The target was the pyrin domain of rat (Rattus norvegicus) pyrin.

Target sequence: MANTRVDHLLNTLEELLPYELEKFKFKLHTTSLEKGHSRIPLSLVKMARPIKLTRLLLTYYGEEYAVRLTLQILRATNQRQLAEELHKATGP

Starting antibody Fv, numbered sequentially along each chain: VH: QVQLVQSGAEVKKPGASVKVSCKGSGYTFTSSFMHWVRQAPGQRLEWIGEILVLLDITKYNQKFKGRVTLTVDISASTAYMELSSLRSEDTAVYYCARIDVESGRRAFDIWGQGTLVTVSS VL: DVVMTQSPLSLPVTPGEPASISCRSSQSLLHRDGINYLNWYLQKPGQSPQLLIYGASNRFSGVPDRFSGSGSGTDFTLKISRVEAEDVGVYYCMQHLRYPITFGQGTKVEIK

Predicted complex (target, then binder):
């Protein structure tokens, strides 16, 4: 049975060290979003653990954009291995 | 150019609190972690905690559980460390030090000048 | 907590001679990203600490090339190829892979 995009996003975020998750949140708050998407309020992101953060990404952006945005942020925060793993697992 | 300037020395009695300030200049204050580190006389450096400035996310060394609070005033480009219920063993030089979130290095590349806190009865 | 152990704790040197400082961690500092989360700092007399080496082996901007760092996992070394009078002070290794961030005891380098 293949894991869903949701499962892969959660697993990826759970692999981040605490300070890496903080950097991820920093970039999530500061990076440019594709047109038509709203910024997740900081109050919701600040204390979010990986499971809540995954839910927020999916609620605000849907699976397709949530994966693309997560890949963008991982690459921007020098998480090359995690980005490669997520890309391969969720690839078209 | 890039610098961290801390508030002056403090003398406190046991049981009191102290609040040390650290003003950053010459860089984007919100693109940084501010860390606090102390050094008791003749002792090694000891990490107190950190705050991710933009998001107000804190982590604390559990050794100081419940006694330390880290805050920031973004409009003043200033970080604060408040330590309560002071004991004589809290006598130390307290440093702020930054980590640039945007750099590819996780390191304290800029340190404040230090603030001596003396706790004596 | 990750325990950081330095040796020697005191290192008297003659100017112009090499110096070597060891740092051992109680847990591996090599993360899956291929980076060793180990930094070296120098605290000169009466001054704040200053960054020398990050990621075990990268010299920070402005640090003379007589300073070099090496090692991986649990064993790390800082070398000064030719000690100068301005190099006196206390050298600390620091791990920042796991919370709380922890420092070694320090190695006091002084001219004999």
């Amino acid at each position: 049975m293949a894991n869903t995009r949701v499962d892969h996003l959660l697993n990826t975020l759970e692999e981040l060290l605490p300070y890496e998750l903080e950097k991820f949140k920093f970039k999530l708050h500061t990076t440019s979003l594709e047109k038509g998407h709203s910024r997740i309020p900081l109050s919701l992101v600040k204390m979010a653990r990986p499971i809540k953060l995954t839910r927020l990404l999916l609620t605000y952006y849907g699976e397709e954009y949530a994966v693309r945005l997560t890949l963008q942020i991982l690459r921007a925060t020098n998480q090359r291995q995690l980005a490669e793993e997520l890309h391969k697992a969720t690839g078209p | 150019q890039v610098q961290l300037v801390q508030s002056g020395a403090e003398v406190k009695k046991p049981g009191a609190s102290v609040k040390v300030s650290c003003k950053g200049s010459g860089y984007t204050f919100t693109s940084s972690f501010m860390h606090w580190v102390r050094q008791a006389p003749g002792q090694r450096l000891e990490w107190i905690g950190e705050i991710l400035v933009l998001l107000d996310i804190t982590k604390y060394n559990q050794k100081f559980k419940g006694r330390v609070t880290l805050t920031v005033d973004i409009s003043a480009s200033t970080a604060y460390m408040e330590l309560s219920s002071l004991r004589s063993e809290d006598t130390a030089v307290y440093y702020c030090a930054r980590i640039d979130v945007e750099s590819g290095r996780r390191a304290f590349d800029i340190w404040g000048q230090g603030t001596l806190v003396t706790v004596s009865s | 907590d990750v325990v950081m152990t330095q040796s020697p704790l005191s290192l008297p040197v003659t100017p112009g001679e090499p110096a070597s400082i060891s740092c051992r961690s109680s847990q591996s500092l090599l993360h899956r990203d291929g980076i060793n989360y180990l930094n070296w700092y120098l605290q000169k007399p009466g001054q704040s600490p200053q960054l020398l080496i990050y990621g075990a082996s990268n010299r920070f901007s402005g640090v003379p090339d007589r300073f070099s760092g090496s090692g991986s996992g649990t064993d790390f070394t800082l070398k000064i190829s030719r000690v100068e009078a301005e190099d006196v002070g206390v050298y600390y290794c620091m791990q920042h892979l796991r919370y709380p961030i922890t420092f070694g005891q320090g190695t006091k380098v002084e001219i004999k």

All structures and outcomes described here were computed, and none was measured experimentally.

## Mutant 1: H:S31D and H:G104E

Both substitutions lay in the antibody's heavy chain (H:, with L: for the light chain and no prefix for the target). H:S31 in CDR-H1 grazed target F26, and H:G104 in CDR-H3 had no steady contact. Predicted binding was essentially unchanged, so the starting design remained the running best. The aspartate still only grazed F26 and the glutamate just reached N78, probably too little contact to matter.

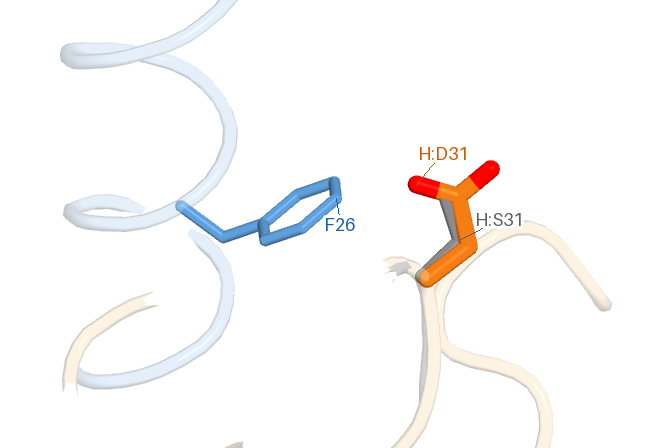
H:S31D beside target F26, with the old side chain gray, the new one orange and the target blue. Each close-up shows one of several predicted models, with close polar atoms joined by dashes; the description keeps to bonds found in a majority of the models.

## Mutant 2: H:S103D and L:R32Y

H:S103 in CDR-H3 brushed target K23, while L:R32 in CDR-L1 formed salt bridges with E15 and E85 and leaned on L82. In the prediction, this mutant probably came out behind. The aspartate made no salt bridge with K23. The tyrosine kept L82 and hydrogen-bonded to the E15 backbone, but losing a positive charge beside acidic residues may have been costly.

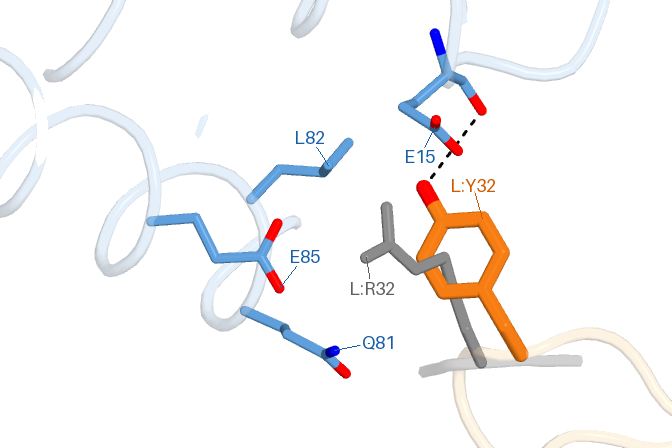
L:R32Y with target E15, Q81, L82 and E85.

## Mutant 3: H:S31D, H:G104E and L:H96A

The first pair returned together with L:H96A, which shortened a CDR-L3 histidine that skimmed target Y19. The combination was predicted to strengthen binding slightly and became the running best. Since the pair alone had been neutral, the alanine seemed to make the difference. It had no steady target contact, so its effect was presumably indirect.

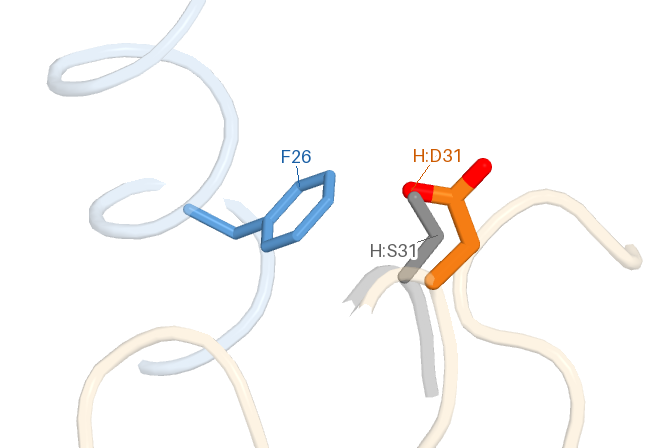
H:S31D next to target F26.

## Mutant 4: H:L54W and H:D56M

In CDR-H2, H:L54 rested against target F26 and H29, and H:D56 held K46 through a salt bridge and a backbone hydrogen bond. Replacing them was predicted to destabilize the complex greatly, and no reliable pose emerged. Tryptophan may have been too bulky and methionine could not pair with the lysine's charge, but their effects could not be separated.

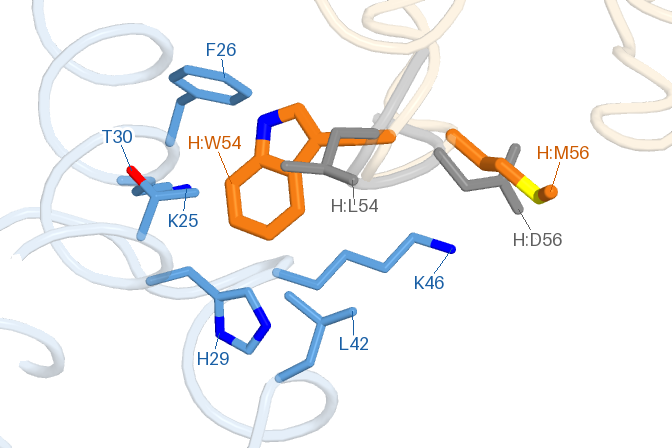
H:L54W and H:D56M with target K25, F26, H29, T30, L42 and K46.

## Mutant 5: H:T30W and H:K59R

H:T30 in CDR-H1 lay at the edge of target F26, and H:K59 in CDR-H2 lay against E22. The mutant came out behind in the prediction. The arginine formed a salt bridge with E22 and the tryptophan still only brushed F26, so the contacts did not explain the decline.

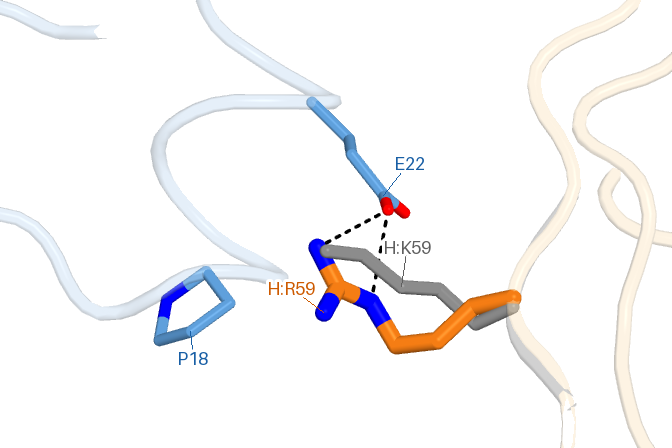
H:K59R with target P18 and E22.

## Mutant 6: H:E102W, L:H31Y and L:R32N

H:E102 in CDR-H3 paired with target K27. In CDR-L1, L:H31 touched L17 and hydrogen-bonded to E20, while L:R32 engaged the E15 backbone and L82. Together the substitutions were predicted to weaken binding. The tryptophan settled against F26 and K27, the tyrosine against L17 and E20, and the asparagine scarcely reached Q79 and Q81. Aromatic packing apparently did not repay the lost salt bridge and hydrogen bonds.

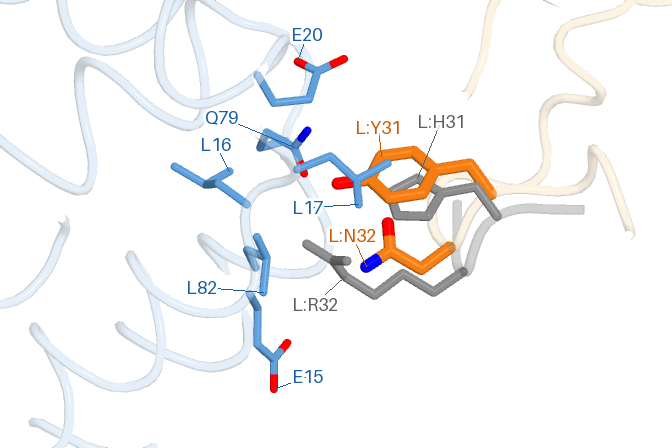
L:R32N and L:H31Y with target E15, L16, L17, E20, Q79 and L82.

## Mutant 7: L:Y37L and L:I101P

Neither L:Y37 in CDR-L1 nor L:I101 in CDR-L3 steadily touched the target in the running best, although the tyrosine had contacted Y19 in the starting design. This mutant came out slightly ahead in the prediction, and both substitutions were carried forward. Neither new residue made steady contact, but L:R32 gained packing against Q81. A small adjustment of the light-chain loops was a plausible cause.

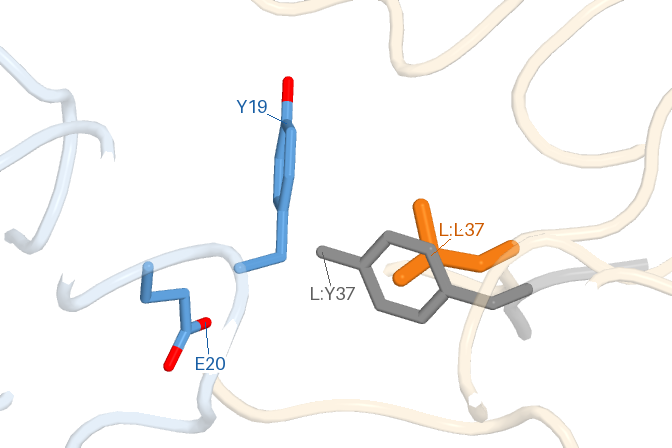
L:Y37L with target Y19 and E20.

## Mutant 8: H:S103N, H:E104P and L:Y99R

In CDR-H3, H:S103 made a backbone hydrogen bond with target K23, and H:E104 touched and hydrogen-bonded to N78. L:Y99 in CDR-L3 covered P18 and Y19. Binding was predicted to weaken sharply, with no dependable pose to inspect. Proline could have distorted the heavy-chain loop, while arginine replaced a ring well suited to the target's proline and tyrosine.

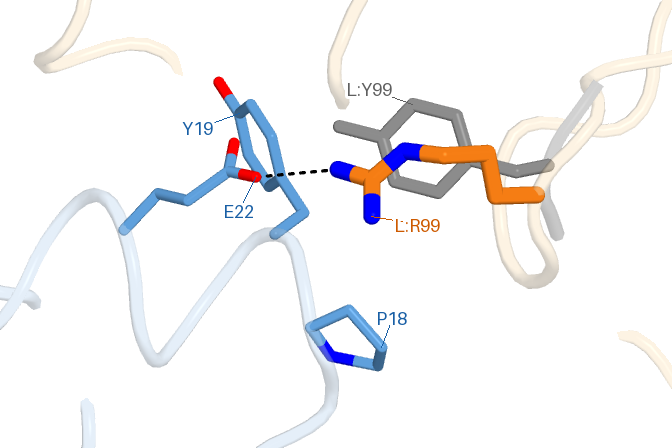
L:Y99R with target P18, Y19 and E22.

## Mutant 9: H:R105Y and H:A107P

H:R105 and H:A107 both sat in CDR-H3 without any lasting target contact. Changing them was predicted to stabilize the complex, and this mutant became the running best. The new residues also stayed off the target, and H:E104 lost its hydrogen bond to N78, so direct contacts did not account for the gain. Proline may have stiffened the loop, or removing the arginine may have eased repulsion from target K23, K27 and R80.

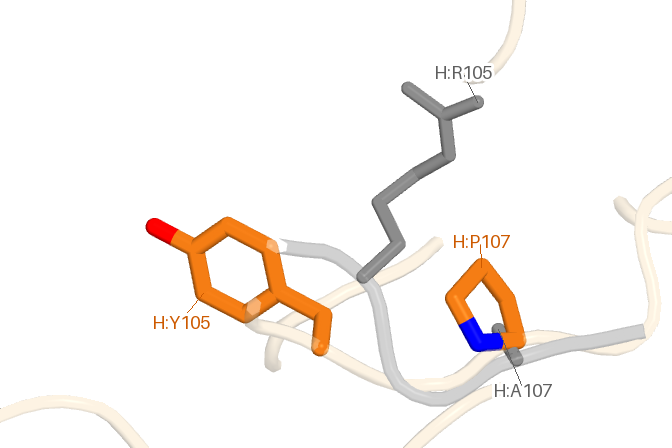
H:R105Y and H:A107P, with no target residue near enough to be drawn.

## Mutant 10: H:D56G, L:L37F and L:R98Q

H:D56 still held target K46, whereas L:L37 only skimmed Y19 and L:R98 in CDR-L3 only skimmed L17. The prediction put this mutant behind the running best. The phenylalanine packed against Y19, but the glutamine had no steady contact, and the glycine gave up both the salt bridge and the hydrogen bond to K46. That loss seemed the likeliest cause, though the H:K59 salt bridge to E22 also disappeared.

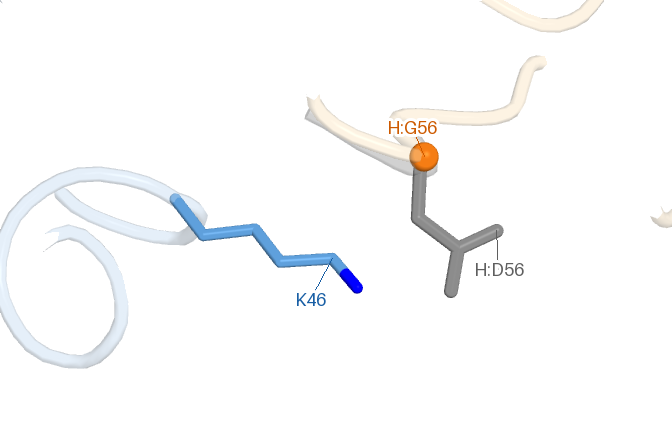
H:D56G beside target K46.

## Mutant 11: H:D31L, L:R32G and L:Y99L

By now L:R32 formed a salt bridge with target E20, hydrogen-bonded to Q79 and the E15 backbone, and lay against Q81 and L82. L:Y99 covered P18 and Y19, and H:D31 grazed F26. The substitutions were predicted to destabilize the complex severely. H:L31 gained packing against F26, but the glycine kept none of the arginine's network and L:L99 hardly reached P18. H:F33 also came away from E22 and K23. Removing two light-chain anchors probably outweighed the new hydrophobic contact.

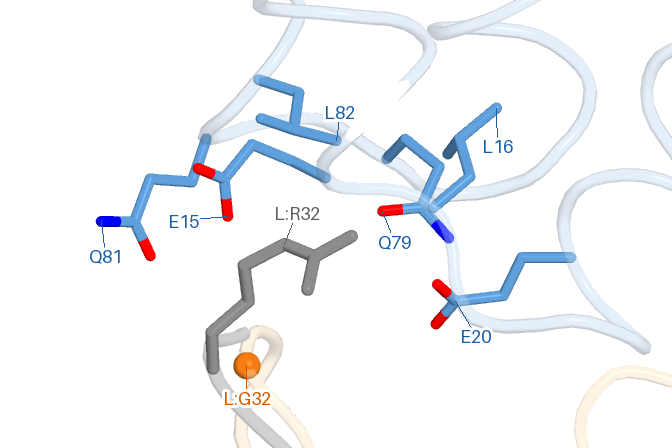
L:R32G with target E15, L16, E20, Q79, Q81 and L82.

## Mutant 12: H:E50H and H:L55M

In CDR-H2, H:E50 sat near the like charge of target E22, and H:L55 nestled among K25, F26, H29 and L42. The mutant came out about level in the prediction and was not kept. Methionine preserved the leucine's contacts, and histidine hydrogen-bonded to E22. However, H:K59 lost its salt bridge to that glutamate, perhaps cancelling any relief from repulsion.

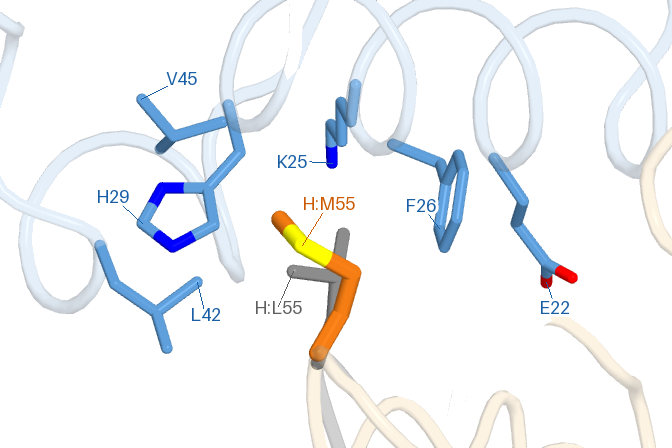
H:L55M with target E22, K25, F26, H29, L42 and V45.

## Mutant 13: H:F33H and H:K59F

H:F33 in CDR-H1 pressed against target E22 and K23, and H:K59 formed a salt bridge with E22. This mutant fell far behind in the prediction, and its placement on the target was uncertain. A smaller, more polar ring at H:33 and an uncharged one at H:59 probably left E22 short of both packing and a countercharge.

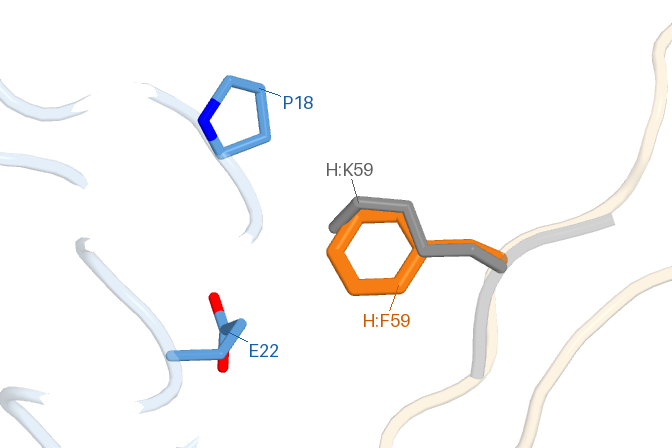
H:K59F with target P18 and E22.

## Mutant 14: L:D33N and L:A96H

L:D33 in CDR-L1 hydrogen-bonded to the backbone of target R80 and Q81 and rested on R80. L:A96, here returned to histidine, brushed Y19. The pair was predicted to weaken binding. The asparagine lost those bonds and merely grazed N78, while the histidine added no contact. A carboxylate likely suited this backbone better, although mutant 3 suggested that the histidine also carried a cost.

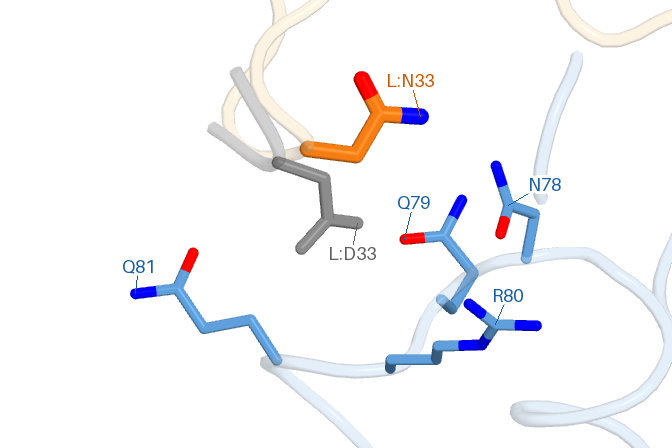
L:D33N with target N78, Q79, R80 and Q81.

## Mutant 15: H:V101L and H:E104V

Within CDR-H3, H:V101 touched target F26, and H:E104 lay against N78 and formed a salt bridge with R80. The substitutions were predicted to destabilize the complex greatly, leaving no trustworthy pose. Leucine may have crowded F26, and valine could not have maintained the charge pair with R80.

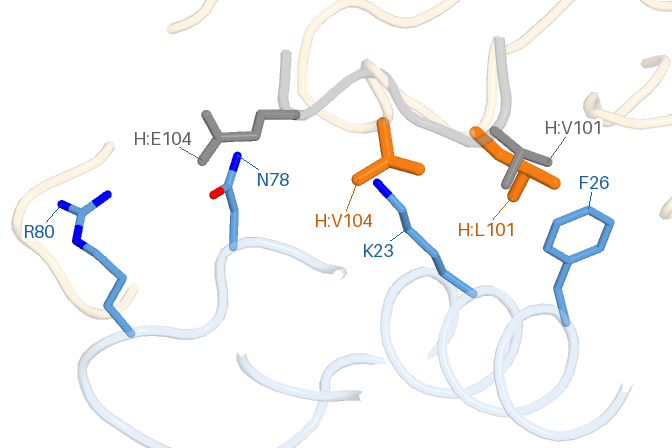
H:V101L and H:E104V with target K23, F26, N78 and R80.

## Mutant 16: H:T30M and L:R32Y

H:T30 made only glancing contact with target F26, whereas L:R32 tied together E15, E20, Q79, Q81 and L82. The mutant came out far behind in the prediction and could not be placed reliably. The same tyrosine had accompanied a milder, uncertain decline in mutant 2. The arginine's network may since have grown more important, but a contribution from the methionine could not be excluded.

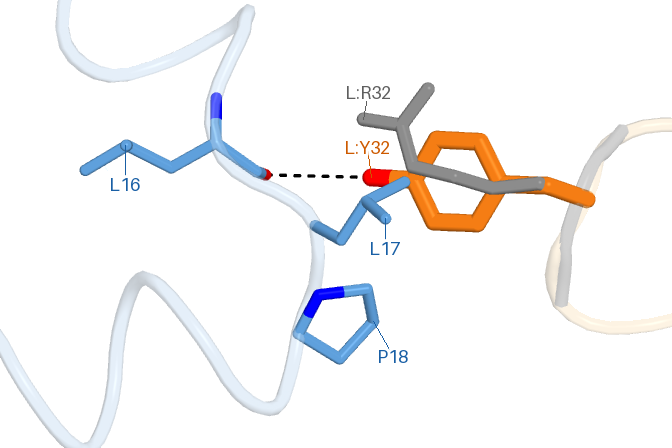
L:R32Y with target L16, L17 and P18, the old binder laid onto the new pose.

## Mutant 17: H:S103N and L:Y99R

Two substitutions from mutant 8 returned without the proline. H:S103 had its backbone hydrogen bond with target K23, and L:Y99 lay over P18 and Y19. Binding was again predicted to weaken sharply, with no convincing pose. The proline was therefore unnecessary for a large decline, which pointed to one or both of these changes.

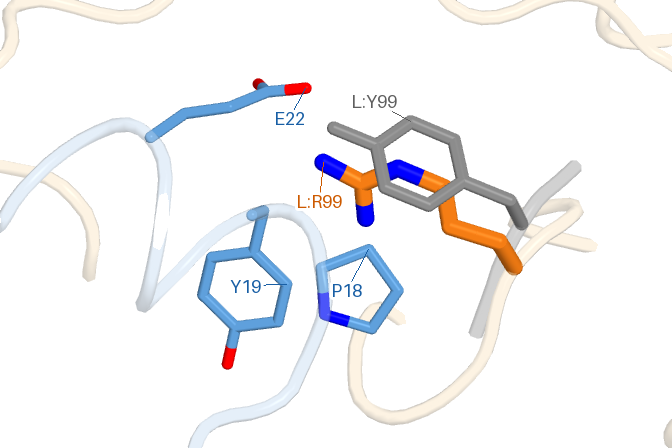
L:Y99R beside target P18, Y19 and E22.

## Mutant 18: L:F60A and L:Y99R

Here replacement of the tyrosine over target P18 and Y19 was paired with a change at L:F60, a CDR-L2 residue with no steady target contact. The prediction placed the mutant far behind. The alanine stayed off the target, while the arginine traded the ring's packing for a salt bridge with E22, and H:K59 lost its own bridge there. Although L:Y99 was never changed alone, every mutant lacking it fared far worse, suggesting that the ring mattered.

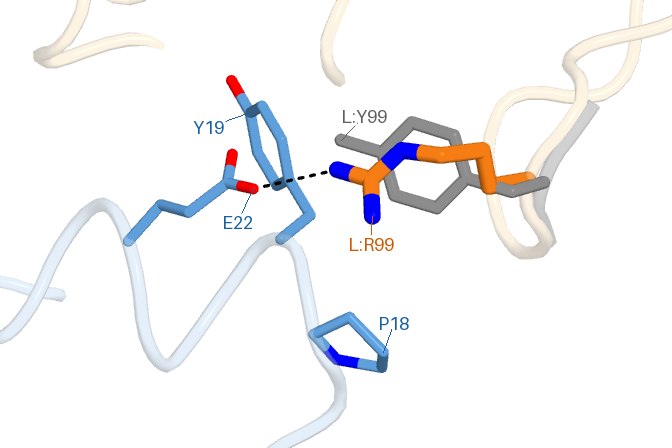
L:Y99R shown with target P18, Y19 and E22.

## The overall best and the target's preferences

Mutant 9 was the overall best and came out far ahead of the starting design in the prediction. It carried H:S31D, H:G104E, H:R105Y, H:A107P, L:Y37L, L:H96A and L:I101P, and its interface was modelled with confidence.

Final design: VH: QVQLVQSGAEVKKPGASVKVSCKGSGYTFTDSFMHWVRQAPGQRLEWIGEILVLLDITKYNQKFKGRVTLTVDISASTAYMELSSLRSEDTAVYYCARIDVESEYRPFDIWGQGTLVTVSS VL: DVVMTQSPLSLPVTPGEPASISCRSSQSLLHRDGINLLNWYLQKPGQSPQLLIYGASNRFSGVPDRFSGSGSGTDFTLKISRVEAEDVGVYYCMQALRYPPTFGQGTKVEIK

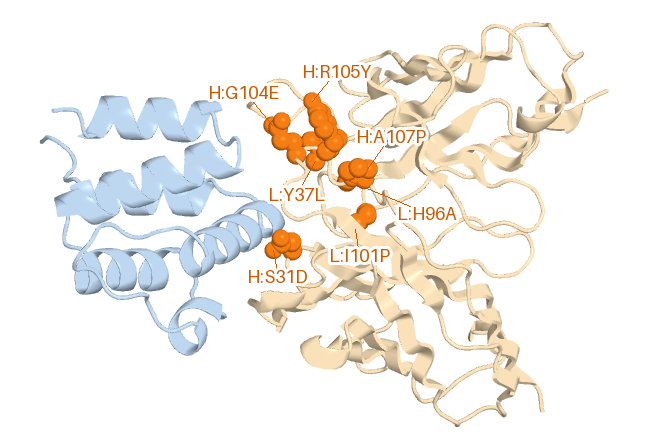
The whole final complex, with the target pale blue, the binder pale orange and side chains that differ from the start as orange spheres.

The predictions favored moderately sized hydrophobic residues around target F26: leucines at H:52, H:54 and H:55, with methionine apparently tolerated at the last, and valine at H:101. They favored aromatic rings at H:F33, against E22 and K23, and at L:Y99, over P18 and Y19.

Around that core they favored complementary charges: H:D56 with K46, H:K59 with E22, H:E102 with K27 and H:E104 with R80. In CDR-L1, the preferred residues were L:H31 and L:R32 toward E20, with the long arginine also reaching E15 and Q79, and L:D33 to accept hydrogen bonds from the R80 and Q81 backbone.

The predicted gains came from positions with little or no direct contact when they were changed, possibly through loop shape. Because substitutions came in groups, individual assignments remained inferences. Overall, the predictions argued against trading charged contacts for hydrophobic bulk, cutting anchors back to glycine, or replacing the ring of L:Y99, even in exchange for a new salt bridge.